A binder for this site on RelE, a bacterial addiction module toxin, faces a mixed chemical problem. It must cover hydrophobic side chains from helix and strand while accommodating exposed backbone groups and nearby charges, which are costly to bury without partners.

Target sequence: MPLHIVRKLQAWIDDVEDVGLSEVRKIPGYHDEPLKGNRTGQRSIRLSKAYRAIYIIDQEGTIEIVKLLEISKHGY

Starting nanobody (VHH): EVQLLESGGGEVQPGGSLRLSCAASGFTFSIALMSWYRQAPGKQREWVSIIDSDGSAYYAESVKGRFTISRDNAKNTLYLQMSSLRAEDTAVYYCARIALELSSGSPSNASYWGQGTLVTVKP

Here is the predicted structure of the unmutated complex.
């Protein structure tokens, strides 16, 4: 996995800490979107063309990163 | 409340092996993305490996093929199996949880890092 993906994830965490999640969701490059189906209550952010992270907000208000997805050249 | 406790560090010869452990408590370990970082004297802390809740593992190029990250969700424990160790692997190794507590009023990553365990690869 490219090092810049780890750095991008950390930058997102730092941005949320600095300005709050509602402000970070306005940043179009992250493509923050809710998930459905068996992942209802989870959200996705884009780290690059090839990687997304899945996070939740638990009942205590903690943002937890739960999965890192590599998107193949076949679109998934 | 969140605690991460690393262990298993020590001195080894070049080419040797060590297994690091990280005991986790105070959060739902089974869903968390967990990671290992390391910091050599006088250098910046660097990423080593990540494992997500489904067990998908990722590695820095400098350790790929030599290190294996794993987790035991029943024991709330993260592992790093290190082999073919080199002098440049000498560092303090940290277990980390990639999360942010928004409810604390003063968000911090300090509760998401362990105290570290020292690995020394002898010349």
């Amino acid at each position: 996995m490219p090092l810049h993906i780890v750095r991008k994830l950390q930058a997102w965490i730092d941005d949320v800490e600095d300005v709050g999640l509602s402000e970070v969701r306005k940043i179009p490059g992250y493509h923050d979107e809710p998930l459905k189906g068996n992942r209802t209550g989870q959200r996705s952010i884009r780290l690059s063309k090839a990687y997304r992270a899945i996070y939740i907000i638990d009942q205590e208000g903690t943002i937890e990163i739960v999965k890192l997805l590599e998107i193949s050249k076949h679109g998934y | 409340e969140v605690q991460l406790l690393e262990s298993g560090g020590g001195e080894v010869q070049p080419g040797g092996s060590l297994r690091l452990s990280c005991a986790a408590s105070g959060f739902t370990f089974s869903i968390a993305l967990m990671s290992w970082y390391r910091q050599a004297p006088g250098k910046q802390r660097e990423w080593v490996s990540i494992i997500d809740s489904d067990g998908s593992a990722y590695y820095a190029e400098s350790v790929k093929g030599r290190f294996t990250i794993s987790r035991d969700n029943a024991k709330n424990t993260l592992y790093l199996q290190m082999s073919s160790l080199r002098a440049e692997d000498t560092a303090v190794y940290y277990c980390a949880r990639i999360a942010l507590e928004l409810s604390s009023g003063s968000p911090s990553n300090a509760s998401y890092w362990g105290q570290g365990t020292l690995v020394t690869v002898k010349p």

All structures and binding effects here are computed, and confirming them would take experiments. Numbering runs sequentially along each chain rather than by an antibody scheme. Every change is to the nanobody, and each design is compared with its parent, the best design so far.

## Design 1

Binder I31 in CDR1 packs against target E64 and V66. In CDR2, I50 grazes target M1 and V6, while Y58 contacts M1 and L68 and hydrogen-bonds to the L68 backbone. What does I31A+I50T+Y58W do?

Prediction: Binding is greatly reduced, and no reliable complex emerges. Shrinking two hydrophobic residues may cost packing, or tryptophan may crowd the site.

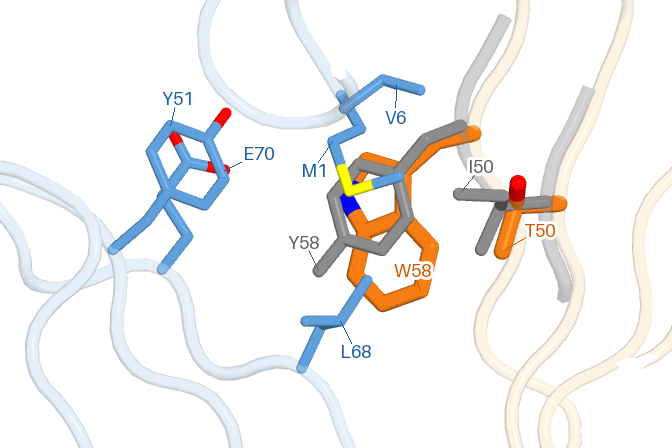
Y58W and I50T near target M1, V6 and L68, with old side chains gray, new ones orange and target residues blue. Dashes in these pictures mark polar contacts in a single prediction; the text follows the consensus of the predictions, so the two can differ.

## Design 2

Binder Y58 meets target M1 and L68, while L100 in CDR3 lies against target V16, E17 and I63. How does Y58F+L100V fare?

Prediction: Binding improves, making this the parent. F58 loses the hydrogen bond but adds target Y51 to its packing, and binder Y59 pairs its backbone with M1. V100 touches target I13 and I63, keeping a backbone bond to I63. Either change could be giving a closer hydrophobic fit.

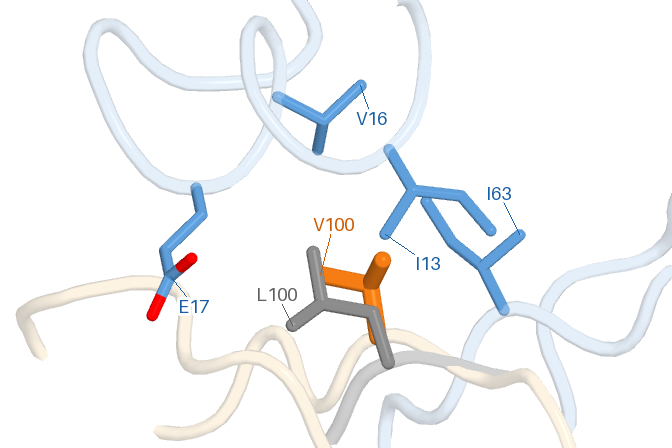
L100V among target I13, V16, E17 and I63.

## Design 3

Target E64 touches binder I31 and forms a salt bridge with binder R97, while binder S53 hydrogen-bonds to the target's V66 backbone. What follows from I31M+S53T+R97P?

Prediction: Binding falls sharply, leaving no trustworthy pose. Proline removes the charge and may distort the base of CDR3, though the other changes could contribute.

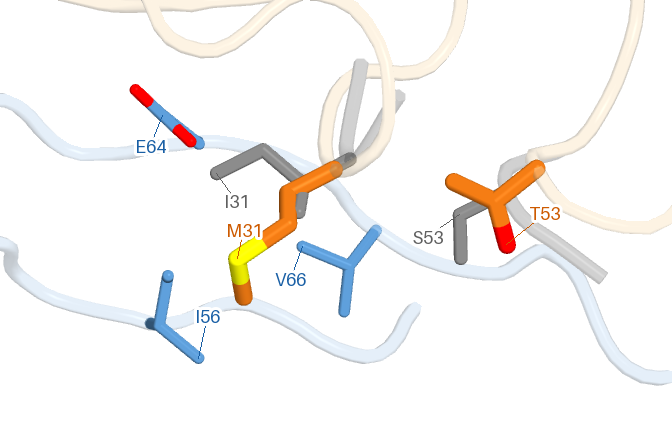
I31M and S53T beside target I56, E64 and V66.

## Design 4

Binder L33 packs against target I65 and L68, and binder V100 against I13 and I63. The backbone of binder N109 bonds to target E17. What about L33F+V100L+N109L?

Prediction: A large reduction in binding follows. The new contacts cannot be placed, but extra bulk may push the nanobody away from the target strand.

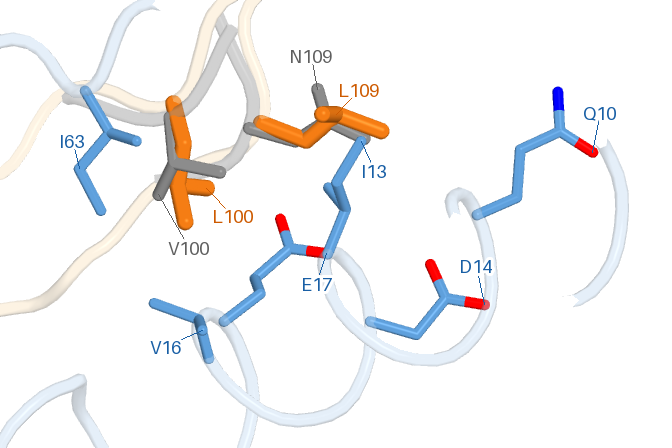
V100L and N109L with target Q10, I13, E17 and I63.

## Design 5

Binder F58 covers target M1, Y51 and L68, and its neighbour Y59 shares a backbone bond with M1. Does F58N+Y59I alter binding?

Prediction: Binding is reduced. N58 retains only M1, I59 has no lasting contact, and binder D52 and D54 lose interactions too. A small polar residue probably replaces the aromatic ring poorly, although its effect is not isolated.

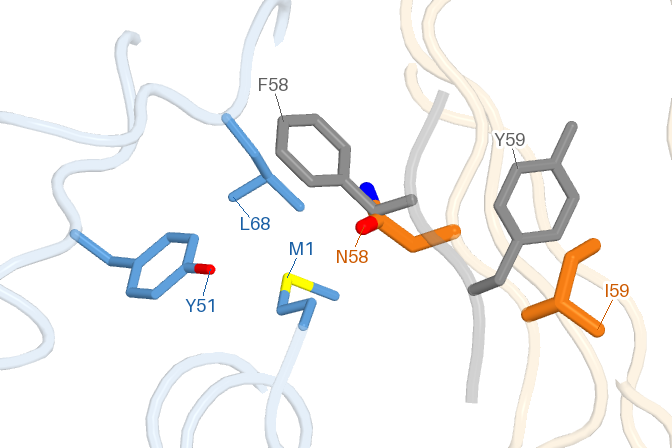
F58N and Y59I beside target M1, Y51 and L68.

## Design 6

In CDR3, I98 rests on target I13, A99 skims I13 and the strand around I63, and P107 brushes target V16, E17 and G20. What comes of I98V+A99G+P107Y?

Prediction: Binding is essentially unchanged, so the parent stays. Y107 packs against target V16, G20, L21 and I63, but binder L102 loses its I63 contact and its backbone bond to target G61. Gains and losses may cancel.

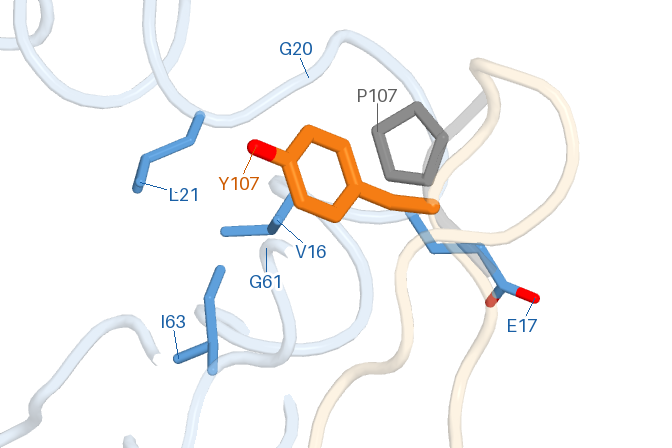
P107Y near target V16, G20, L21 and I63.

## Design 7

Binder A99 makes only glancing contact with target I13, T62, I63 and E64. What does A99V do alone?

Prediction: Binding is improved, and V99 is carried forward. Its contacts remain light and some are lost elsewhere, so they do not explain the gain. The branched side chain may steady the loop.

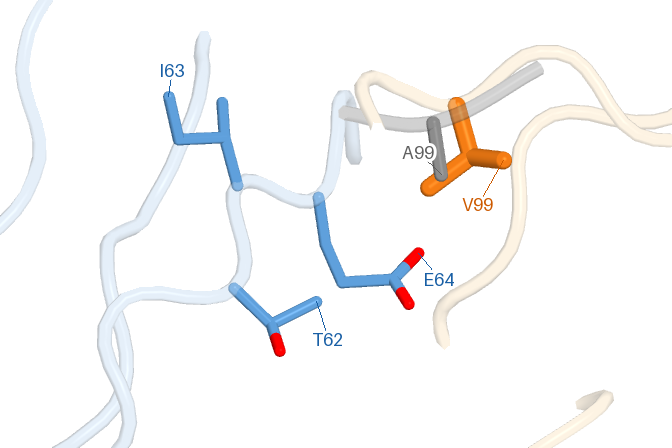
A99V alongside target T62, I63 and E64.

## Design 8

Binder V100 now nestles among target W12, I13, V16 and I63, while binder I31 touches target E64. How does the site respond to I31F+V100Y?

Prediction: Binding drops steeply, with no dependable pose. Tyrosine may be too large for the hollow that valine occupies, and F31 may add to the cost.

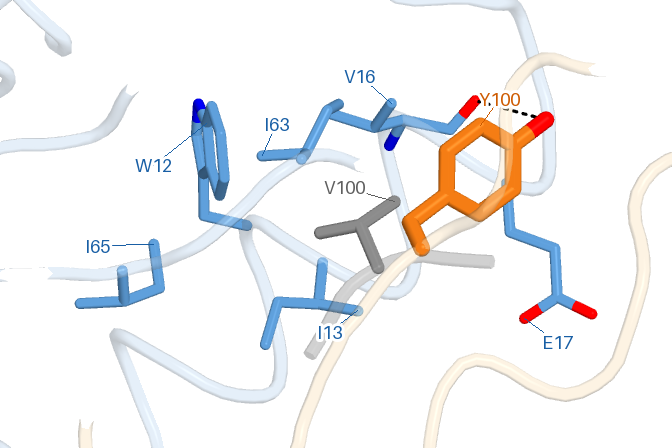
V100Y among target W12, I13, V16 and I63.

## Design 9

Binder D54 forms salt bridges with target R39 and K67. Binder F58 and V100 cover the patches around target L68 and I13, respectively. Where does D54G+F58Y+V100L lead?

Prediction: Binding is much reduced, and the pose is uncertain. Y58 and L100 both fit in the starting design, so undoing their replacement may combine badly with a loop loosened by glycine.

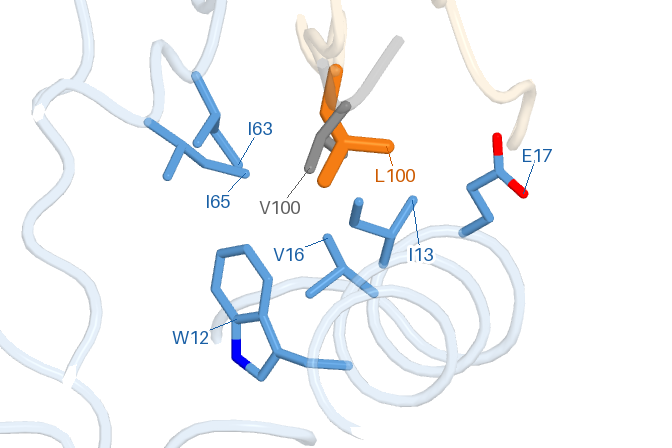
V100L beside target W12, I13, V16 and I63.

## Design 10

Binder D54 pairs with target R39 and K67, and binder I98 now only grazes target L9, I13 and I65. Does D54E+I98L matter?

Prediction: Binding stays about level, and neither change is kept. E54 preserves both salt bridges and L98 remains loosely engaged, as might be expected from such similar chemistry.

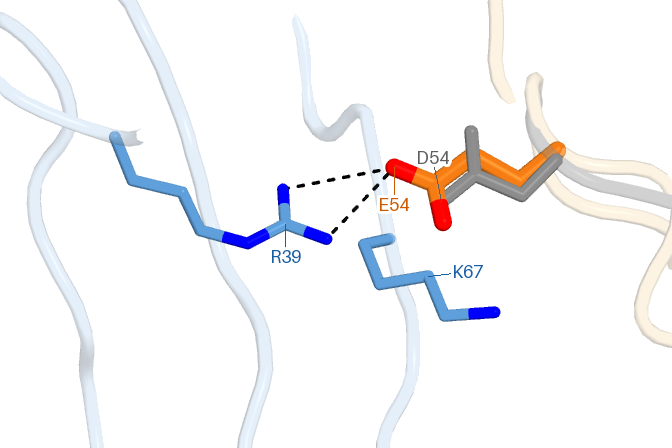
D54E with target R39 and K67.

## Design 11

Binder I31 leans on target E64, and binder L102 on target I63. What is the effect of I31F+L102H?

Prediction: This pair reduces binding. F31 only skims target E64 through V66, while H102 loses I63 and just reaches target G61. The aliphatic side chains seem to fit this strand better, though their contributions cannot be separated.

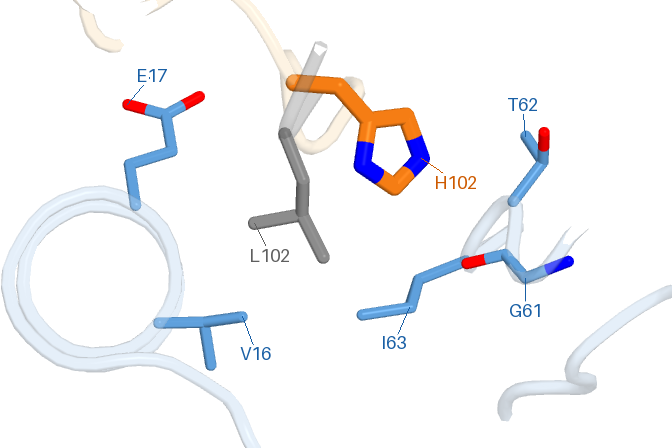
L102H near target G61, T62 and I63.

## Design 12

Binder L33 contacts target I65 and L68, binder A57 has no regular partner, and V100 sits between the target's helix and I63. How does L33F+A57S+V100L compare?

Prediction: Binding is strongly reduced, without a reliable structure. Design 4 shares L33F+V100L, which suggests that this pair fits poorly without singling out either member.

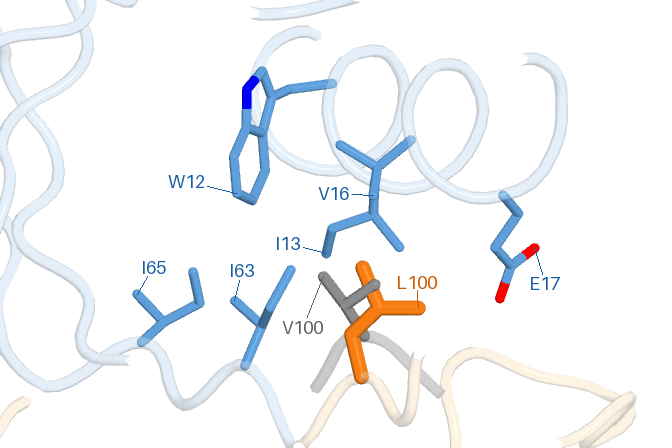
V100L with target W12, I13, V16 and I63.

## Design 13

Binder D52 forms a salt bridge with target K67 and bonds to the L68 backbone. In CDR3, V100 fills its hollow and the E101 backbone bonds to target E17. What happens with D52Q+V100Y+E101R?

Prediction: Binding declines severely, and no pose is convincing. Crowding by tyrosine, loss of the D52 charge and charge reversal at 101 are all plausible causes.

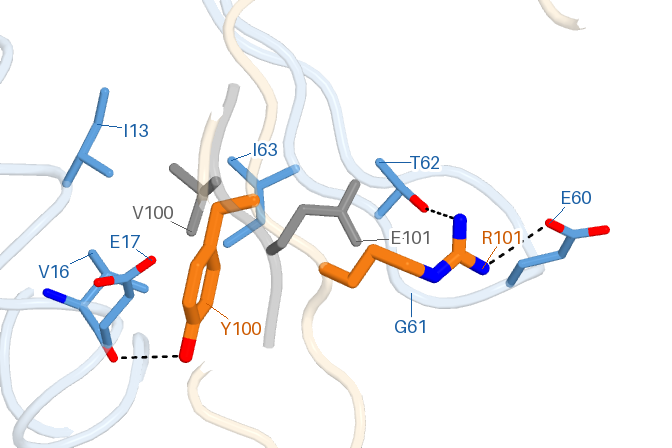
V100Y and E101R near target I13, E17, T62 and I63.

## Design 14

Binder N109 now scarcely reaches target E17. What does N109G bring?

Prediction: Binding is effectively unchanged, and the parent remains. G109 finds no stable partner, suggesting that the side chain contributes little here.

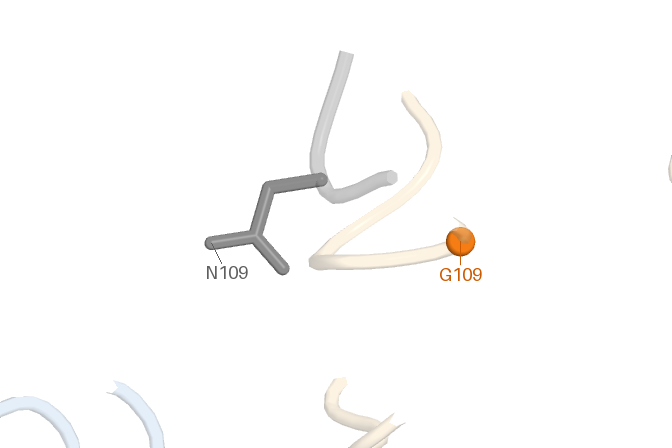
N109G with the old binder overlaid on the new pose and no target residue close enough to draw.

## Design 15

Binder E101 hydrogen-bonds through its backbone to target E17. How does E101N fare?

Prediction: Binding holds about steady, so the parent is retained. N101 makes the same bond, probably because it does not depend on the side chain.

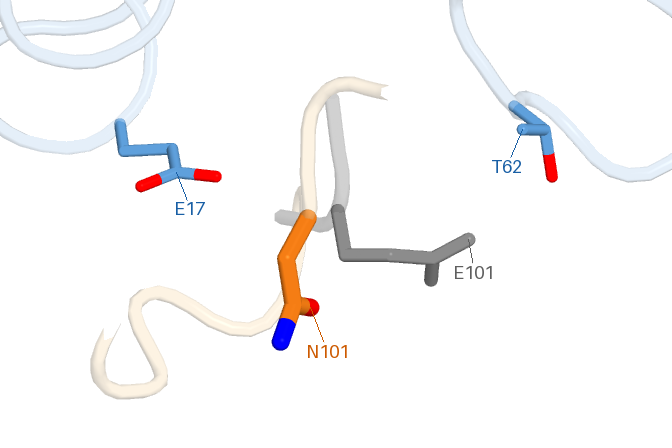
E101N beside target E17 and T62.

## Design 16

Binder D54 bridges target R39 and K67, while target E17 bonds to binder E101 and grazes N109. What does D54S+E101N+N109G produce?

Prediction: Binding improves, and all three changes are kept. S54 only brushes K67, and the salt bridges from binder positions 52 and 54 disappear. N101 keeps its bond, and the G109 backbone now bonds to target Q10 and D14. Removing two negative charges may ease the approach to an acidic surface. Since E101N and N109G are each neutral alone, the gain may come from D54S or from the combination.

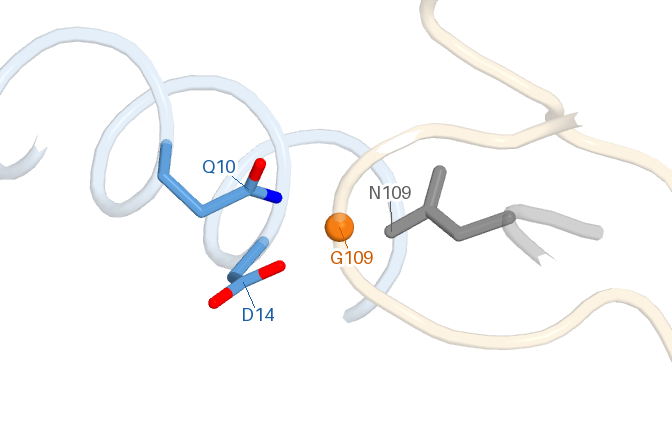
N109G near target Q10 and D14, with the old binder overlaid on the new pose.

## What the predictions favor

Design 16 is the best overall. It carries D54S+Y58F+A99V+L100V+E101N+N109G, and its predicted binding is greatly improved over the start, with a confidently modelled interface.

Final sequence: EVQLLESGGGEVQPGGSLRLSCAASGFTFSIALMSWYRQAPGKQREWVSIIDSSGSAFYAESVKGRFTISRDNAKNTLYLQMSSLRAEDTAVYYCARIVVNLSSGSPSGASYWGQGTLVTVKP

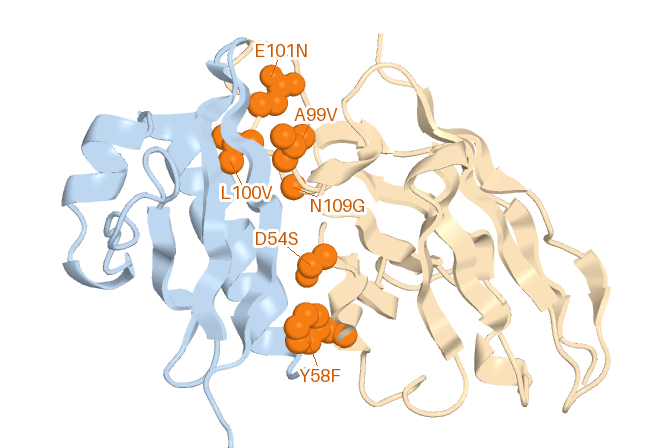
The whole final complex, with the target pale blue, the binder pale orange and side chains that differ from the start as orange spheres.

The predictions favor hydrophobic side chains matched in size to two patches. Binder V100 occupies the hollow formed by target W12, I13, V16 and I63, flanked by valine at 99 and leucine at 102. Aromatic F58 covers target M1, Y51 and L68, with binder L33, W47 and I50 extending that packing.

The polar contacts rely largely on backbone groups. Binder D52, S53 and Y59 bond to the target backbone, while the backbones of N101 and G109 meet side chains of the target helix. Binder R97 keeps its salt bridge to target E64, beside aliphatic I31, but negative charge at binder positions 54 and 101 appears dispensable.

The predictions argue against extra bulk at binder positions 31, 33 and 100, polar replacements at 58 and 102, and proline at 97. Each of these warnings comes from designs with several changes, so it is less certain for any one change alone.